Scientist: The target is a 2Fe-2S cluster binding domain protein from Bdellovibrio: MKVCYILNGQKTEVQAEEGHTLLDTALIAKIPAPYSCMEGSCGSCEAVIEEGRTSEDQENTQIVRTCQALPKSEFVVVNYDKGLQKKICI

The starting nanobody is: QVQLQESGGGLVQAGGSLRLSCAASGYTGSILQHGWYRQAPGKEREFVAAIYTNGYAAYADSVKGRFTISRDNAKNTVYLQMNSLKPEDTAVYYCAARPSGRPSFQYWGQGTQVTVSS

This is the structural model for those sequences.
């Protein structure tokens, strides 16, 4: 599975390993993806999924918490530039 | 099974330093990430730092530039170097480990108390 990350206007394609979340795959590849709580309890790791499917997809939004989401299609596009502004974990 | 034992906690004056250690044993599968969490009285547990198997380190904003997570593969030990400590860093610090394929930390130590006096 491949993941294309969009962050600060830069596009980076990374090969995802099985069992790695979208955030794991980004950080292991040294893409400075946003995070805060690392537990899925805040919105800091949120991104828009522009293409493909994840384990955390919802019918009414393309936004997922990348610290909790696994890729579920051969190609996934993760756009951190369209995610929510960084929030304090609550 | 997997056992995590923290050490290095104690009482320190504000501005001081401590180094926490987490000795790990009993891993039977791949561990993707080791981390440190902390919990102060009356507060929820919060993320402090984590290190991936490739050495990439992630930090909470409140500790960036002051804390450094590292790993000594030869000793199978994870460290948290805490510099420029503040009274708000006072908490029980927990070492944790997350296996591959799990989005959450599965293994936790018992915790070590860090107290920073003003």
């Amino acid at each position: 599975m491949k993941v294309c990350y969009i962050l600060n206007g830069q596009k980076t394609e990374v090969q995802a390993e099985e069992g790695h979340t979208l955030l794991d795959t980004a950080l292991i590849a040294k893409i400075p993806a946003p995070y805060s709580c690392m537990e899925g309890s805040c919105g800091s790791c949120e991104a828009v999924i522009e293409e493909g499917r994840t384990s955390e997809d919802q019918e009414n939004t393309q936004i997922v918490r990348t610290c909790q989401a696994l890729p579920k299609s051969e190609f996934v596009v993760v756009n951190y530039d369209k995610g929510l502004q960084k929030k304090i974990c609550i | 099974q997997v056992q995590l034992q923290e050490s290095g906690g104690g009482l320190v004056q504000a501005g001081g330093s401590l180094r926490l250690s987490c000795a790990a044993s009993g891993y039977t599968g791949s561990i993707l990430q080791h981390g440190w969490y902390r919990q102060a009285p009356g507060k929820e547990r919060e993320f402090v730092a984590a290190i991936y198997t490739n050495g990439y380190a992630a930090y909470a904003d409140s500790v960036k530039g002051r804390f450094t997570i590292s790993r000594d593969n030869a000793k199978n030990t994870v460290y948290l170097q805490m510099n420029s400590l503040k009274p708000e860093d006072t908490a029980v610090y927990y070492c944790a480990a997350r296996p591959s394929g799990r989005p959450s930390f599965q293994y936790w130590g018992q915790g070590t108390q860090v107290t920073v006096s003003s």

Where do they meet?

Colleague: On the target's helix around Asp24, Leu27 and Ile28, and on loops bearing His20, Tyr35 and Gln68. Numbering runs sequentially along each chain, with no antibody scheme. All structures and binding effects here are computed, not measured.

Scientist: Every replacement is in the binder, and the partners I name are the target's. The first round tries Asn54Trp, Tyr56His and Gly101Glu. Asn54 hydrogen-bonds to Ile28's backbone, Tyr56 lies against Leu27 and Lys30, and Gly101 pairs backbones with Gly19. What happens to binding?

Colleague: It is predicted to weaken, with no reliable pose. Tryptophan may crowd the helix end, but the start remains the working design.

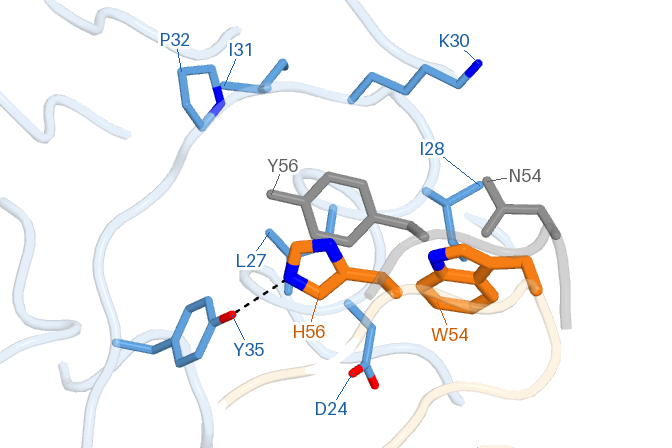
Asn54Trp and Tyr56His near target Leu27, Ile28 and Lys30, with old side chains gray, new ones orange and target residues blue. These views use one predicted model apiece and draw its polar contacts as dashes; some don't hold up in repeat predictions, and the text doesn't count them.

Scientist: Take Thr28Ile, Ala58Val and Pro103Thr. Binder Thr28 has no steady partner, Ala58 touches Tyr35, and Pro103 touches Gln68. Would these compromise the hold?

Colleague: Unlikely; the predicted hold tightens, and all three are kept. Binder Ile28 still has no steady contact, and Val58 stays on Tyr35. Thr103 adds backbone and side-chain hydrogen bonds to Gln68, a plausible source of the gain.

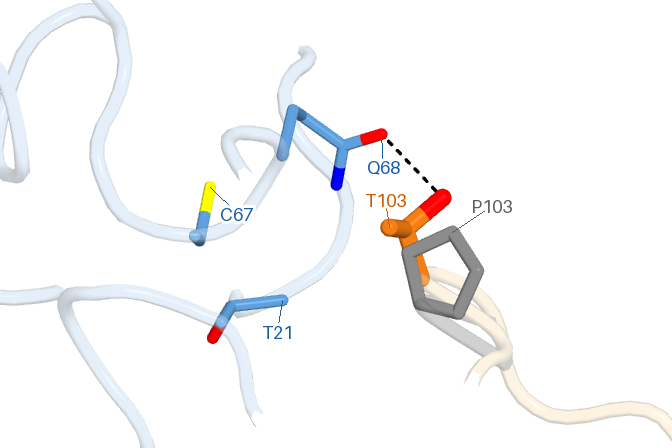
Pro103Thr beside target Thr21, Cys67 and Gln68.

Scientist: Leu32 rests on His20 and Asp24, Tyr56 on Leu27 and Lys30, and Thr103 bonds to Gln68. What is the net effect of Leu32Ala, Tyr56Phe and Thr103Asn?

Colleague: A large predicted loss, with the placement uncertain. Alanine may give up useful packing, and asparagine may miss threonine's bonding geometry.

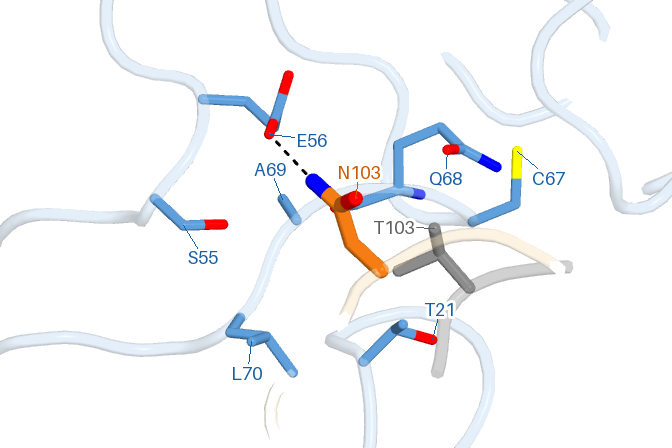
Thr103Asn near target Thr21, Gln68 and Leu70.

Scientist: Tyr52 hydrogen-bonds to Asp24 and covers Leu27 and Ile28, Tyr59's backbone bonds to Tyr35, and Arg98 forms a salt bridge with Asp24. Assume Tyr52Leu, Tyr59Met and Arg98Tyr. Does predicted binding drop?

Colleague: Yes, sharply, and no trustworthy pose emerges. Asp24 probably suffers from losing both a hydroxyl partner and a positive charge.

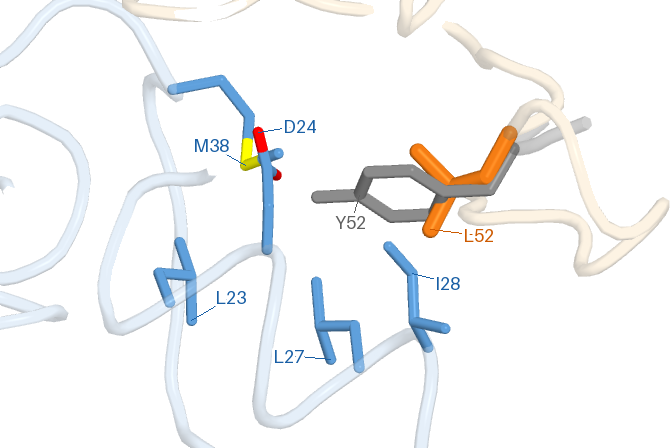
Tyr52Leu facing target Asp24, Leu27 and Ile28.

Scientist: Ser100 hydrogen-bonds to Glu18's backbone, and Gly101 to Gly19's. What do Ser100Met and Gly101Pro do?

Colleague: They weaken predicted binding and leave the pose in doubt. Proline lacks an amide hydrogen and restricts the backbone, which could disrupt that pairing.

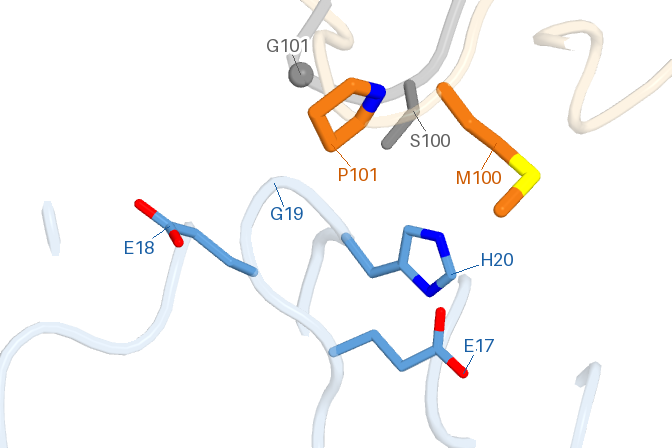
Ser100Met and Gly101Pro beside target Glu18, Gly19 and His20.

Scientist: Would Tyr52Trp and Val58Met, changing the contacts with the helix and Tyr35 respectively, compromise the hold?

Colleague: Likely so, by the prediction, which settles on no clear pose. Both side chains grow, perhaps beyond the available room.

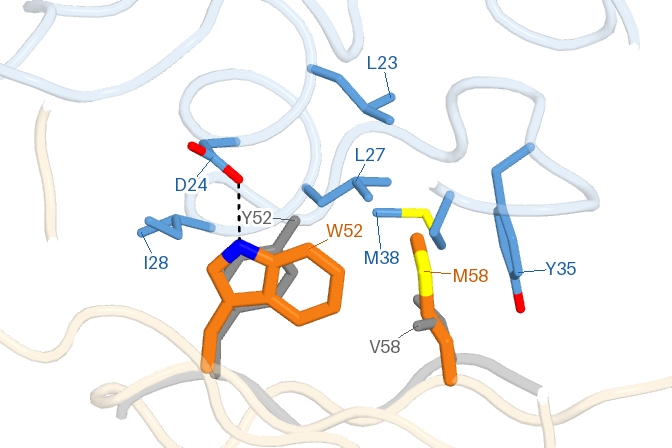
Tyr52Trp and Val58Met near target Asp24, Leu27 and Tyr35.

Scientist: Now Tyr52Val, Tyr56Phe and Ser100Gln, at residues touching Asp24, Lys30 and Glu18 respectively. What is the net effect?

Colleague: A predicted loss, with a shifted pose. Phe56 extends its contacts to Ile31 and Pro32, and Gln100 bonds to His20, but Val52 only grazes Leu27. Binder Leu32 trades His20 for Ile28, and binder Phe47 leaves Cys37 and Met38. The new contacts apparently cannot repay those lost.

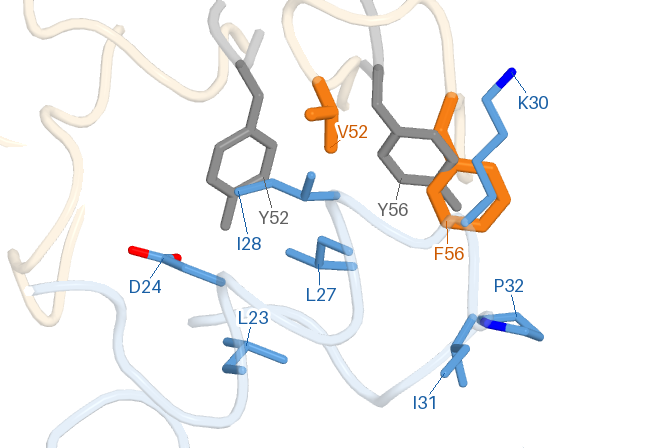
Tyr56Phe and Tyr52Val near target Asp24, Leu27, Lys30 and Pro32.

Scientist: Assume Tyr59Asn and Arg98Leu, where the old residues hold Tyr35 and Asp24. Is binding predicted to drop?

Colleague: Yes, steeply, with no dependable pose. Asparagine could still make a backbone bond, whereas leucine cannot form a salt bridge, so I suspect position 98.

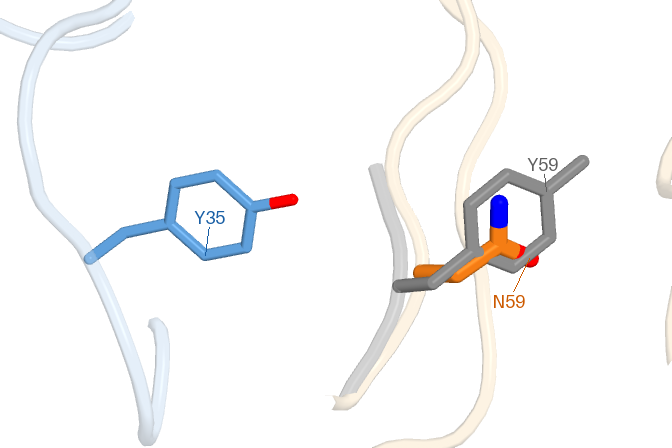
Tyr59Asn beside target Tyr35.

Scientist: Leu32 and Tyr52 both touch Asp24, and Thr103 holds Gln68. What do Leu32Arg, Tyr52Gln and Thr103Ser do?

Colleague: They greatly weaken predicted binding, and the pose is unresolved. Arginine might seem to suit an aspartate, but the changes strip nonpolar surface from beside the helix.

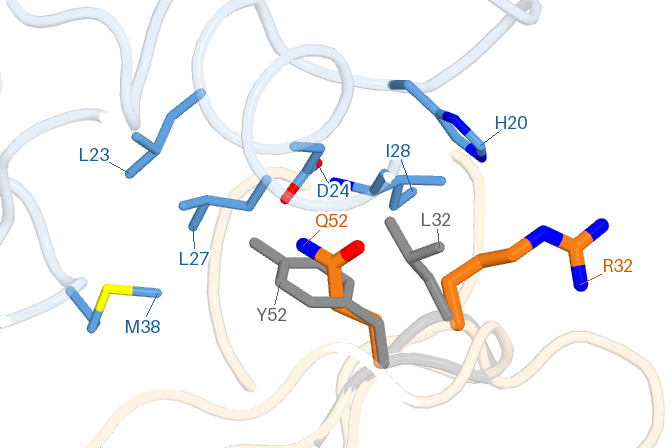
Tyr52Gln and Leu32Arg, laid onto the earlier design's pose, near target His20, Asp24 and Leu27.

Scientist: Would Tyr52Asp, Tyr56Leu and Val58Ile compromise the hold? The old residues cover the helix, Lys30 and Tyr35.

Colleague: Yes, severely, in a prediction that gives no firm placement. Asp52 would put a negative charge near target Asp24, which probably repels it.

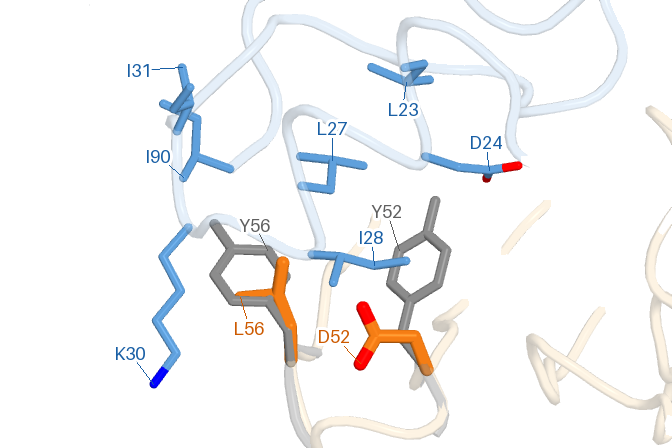
Tyr52Asp and Tyr56Leu, laid onto the earlier design's pose, near target Asp24, Leu27 and Lys30.

Scientist: Tyr52 and Arg98 share Asp24, while Ser100 bonds to Glu18. What is the net effect of Tyr52Phe, Arg98Asn and Ser100Arg?

Colleague: A predicted loss, without a convincing pose. The ring survives, but Asp24's hydroxyl partner and salt bridge both go, which may be the cost.

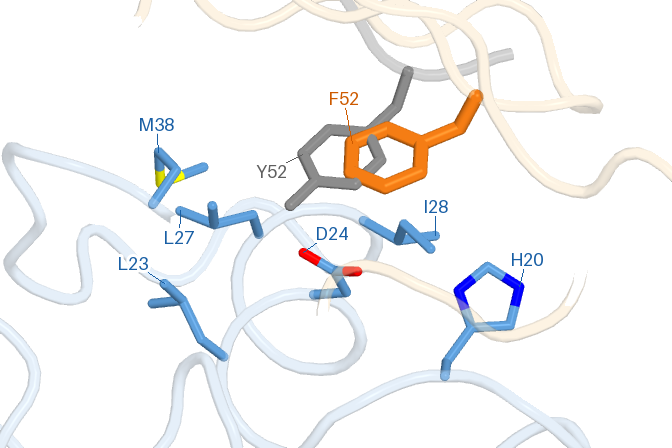
Tyr52Phe facing target Asp24, Leu27 and Ile28.

Scientist: Assume Leu32Thr, Tyr56Arg and Ser100Asn, replacing residues that touch His20, Lys30 and Glu18 respectively. Does predicted binding drop?

Colleague: It does, and the placement is unclear. Arginine may be unwelcome beside Lys30's positive charge, and threonine offers less packing than leucine.

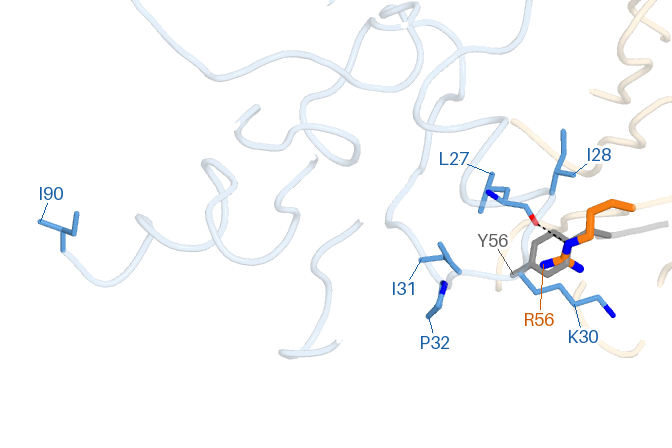
Tyr56Arg near target Leu27, Ile28 and Lys30.

Scientist: What do Tyr56Val and Ser100Glu do? Tyr56 still lies on Leu27 and Lys30, and Ser100 bonds to Glu18.

Colleague: They strengthen predicted binding and join the working design. Val56 sits against Ile28 and Lys30, while Glu100 gives up the Glu18 bond and rests on His20. Compact valine may fit the helix end better than larger side chains, though either replacement could be responsible.

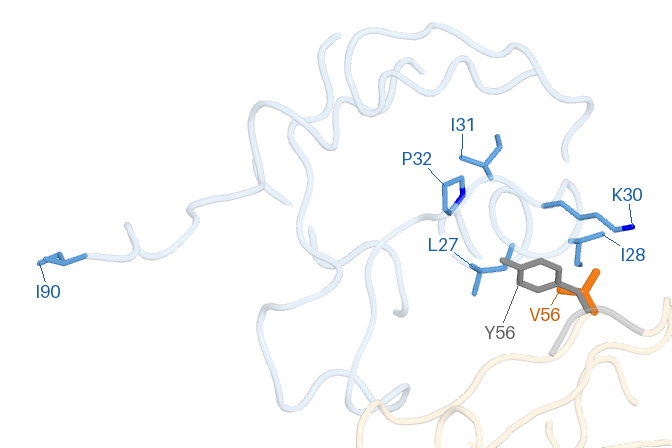
Tyr56Val near target Leu27, Ile28 and Lys30.

Scientist: Gln33 only brushes Met38, and Asn54 bonds to Ile28's backbone. Would Gln33Leu and Asn54Thr compromise the hold?

Colleague: Unlikely; it is predicted to tighten, so both stay. Leu33 remains marginal, Thr54 exchanges the bond for packing against Ile28, and binder Tyr37 gains contact with Glu39. Threonine's methyl group may suit that nonpolar neighbor.

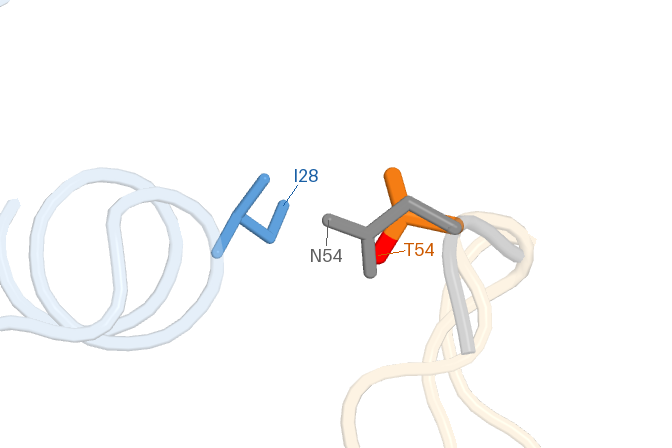
Asn54Thr beside target Ile28.

Scientist: His34 has no steady partner, Gly101 bonds to Gly19, and Arg102 skims Thr21. What is the net effect of His34Thr, Gly101Tyr and Arg102Tyr?

Colleague: A predicted gain, and all are carried forward. Tyr101 keeps the backbone bond and lies across Glu18 and Gly19, and binder Glu100 now touches Gly19 too. Thr34 and Tyr102 add no evident contact, so wider coverage of that loop is the likelier reason.

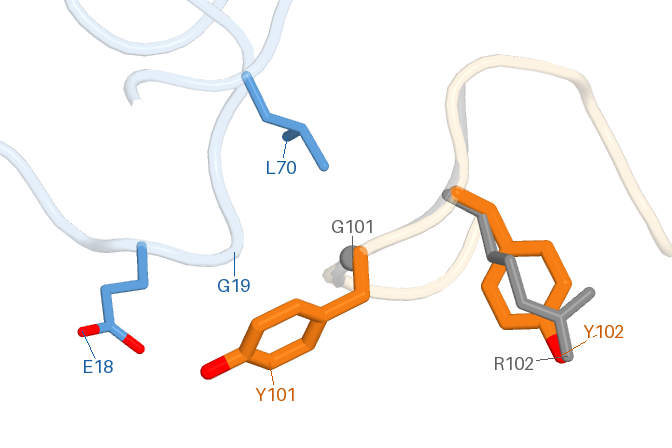
Gly101Tyr and Arg102Tyr near target Glu18, Gly19 and Leu70.

Scientist: Val58 now touches Leu27 and Tyr35, Tyr101 covers Glu18 and Gly19, and Thr103 bonds to Gln68. Assume Val58Ser, Tyr101Gly and Thr103Pro. Is binding predicted to drop?

Colleague: Yes. Ser58 loses Leu27, Gly101 keeps only its backbone bond, and Pro103 touches Thr21 and Gln68 but lacks the side-chain bond. Binder Leu32 and Thr54 also lose their packing on Asp24 and Ile28. The interface seems to loosen broadly.

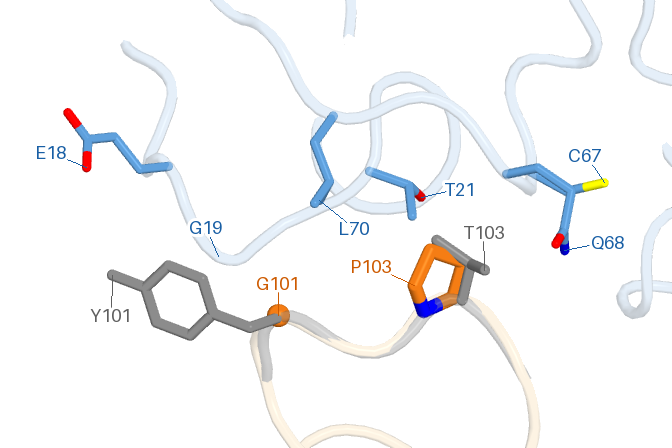
Thr103Pro and Tyr101Gly near target Glu18, Gly19, Thr21 and Gln68.

Scientist: Leu33 and Phe105 hardly reach Met38, while Tyr52 holds the helix. What do Leu33Arg, Tyr52Leu and Phe105Leu do?

Colleague: They weaken predicted binding greatly, leaving no credible pose. Losing Tyr52's ring and hydroxyl is the likeliest cause, though the added charge could contribute.

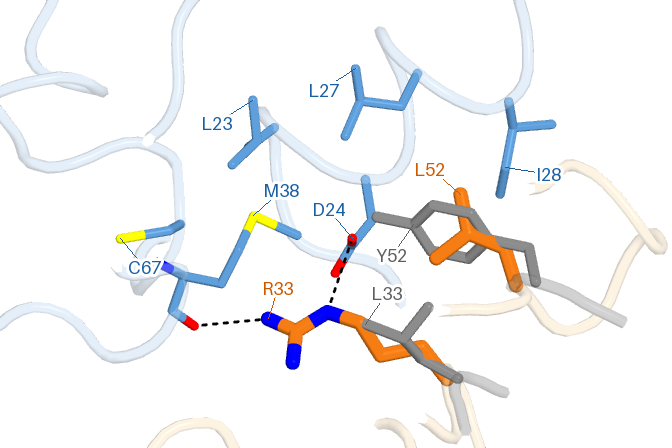
Tyr52Leu and Leu33Arg near target Asp24, Leu27 and Met38.

Scientist: Which design is best overall?

Colleague: The one from the His34Thr, Gly101Tyr and Arg102Tyr round, predicted to bind far better than the start, with a confident interface: QVQLQESGGGLVQAGGSLRLSCAASGYIGSILLTGWYRQAPGKEREFVAAIYTTGVAVYADSVKGRFTISRDNAKNTVYLQMNSLKPEDTAVYYCAARPEYYTSFQYWGQGTQVTVSS

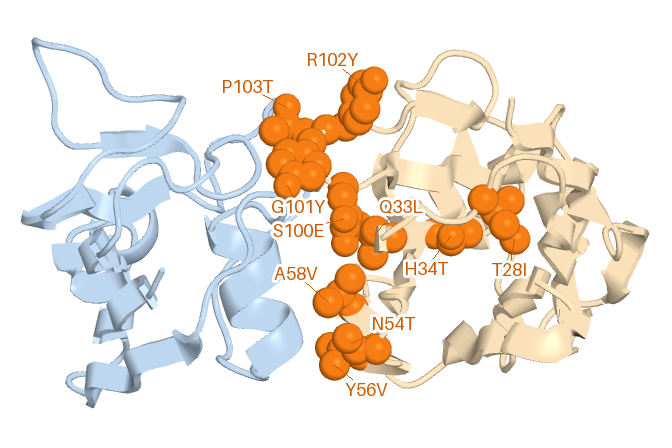
The final complex, target pale blue and binder pale orange, with side chains that differ from the start as orange spheres.

Scientist: So what does this target want?

Colleague: The predictions favor surrounding its Asp24 with the binder's Tyr52 hydroxyl, Arg98 charge and Leu32 packing. Every round altering any of those loses, although replacements always come in groups, so individual credit is inferred.

Compact, branched Thr54, Val56 and Val58 suit the target's Leu27, Ile28, Lys30 and Tyr35. Binder Glu100 and aromatic Tyr101 cover the loop from Glu18 to His20, and Thr103 hydrogen-bonds to Gln68. The binder's Tyr37, Arg45, Phe47 and Tyr59 hold the target's stretch from Tyr35 to Glu39, with Arg45 pairing with that glutamate.

The predictions argue against removing Asp24's partners, placing like charges near Asp24 or Lys30, crowding the helix end, or putting proline at binder position 101.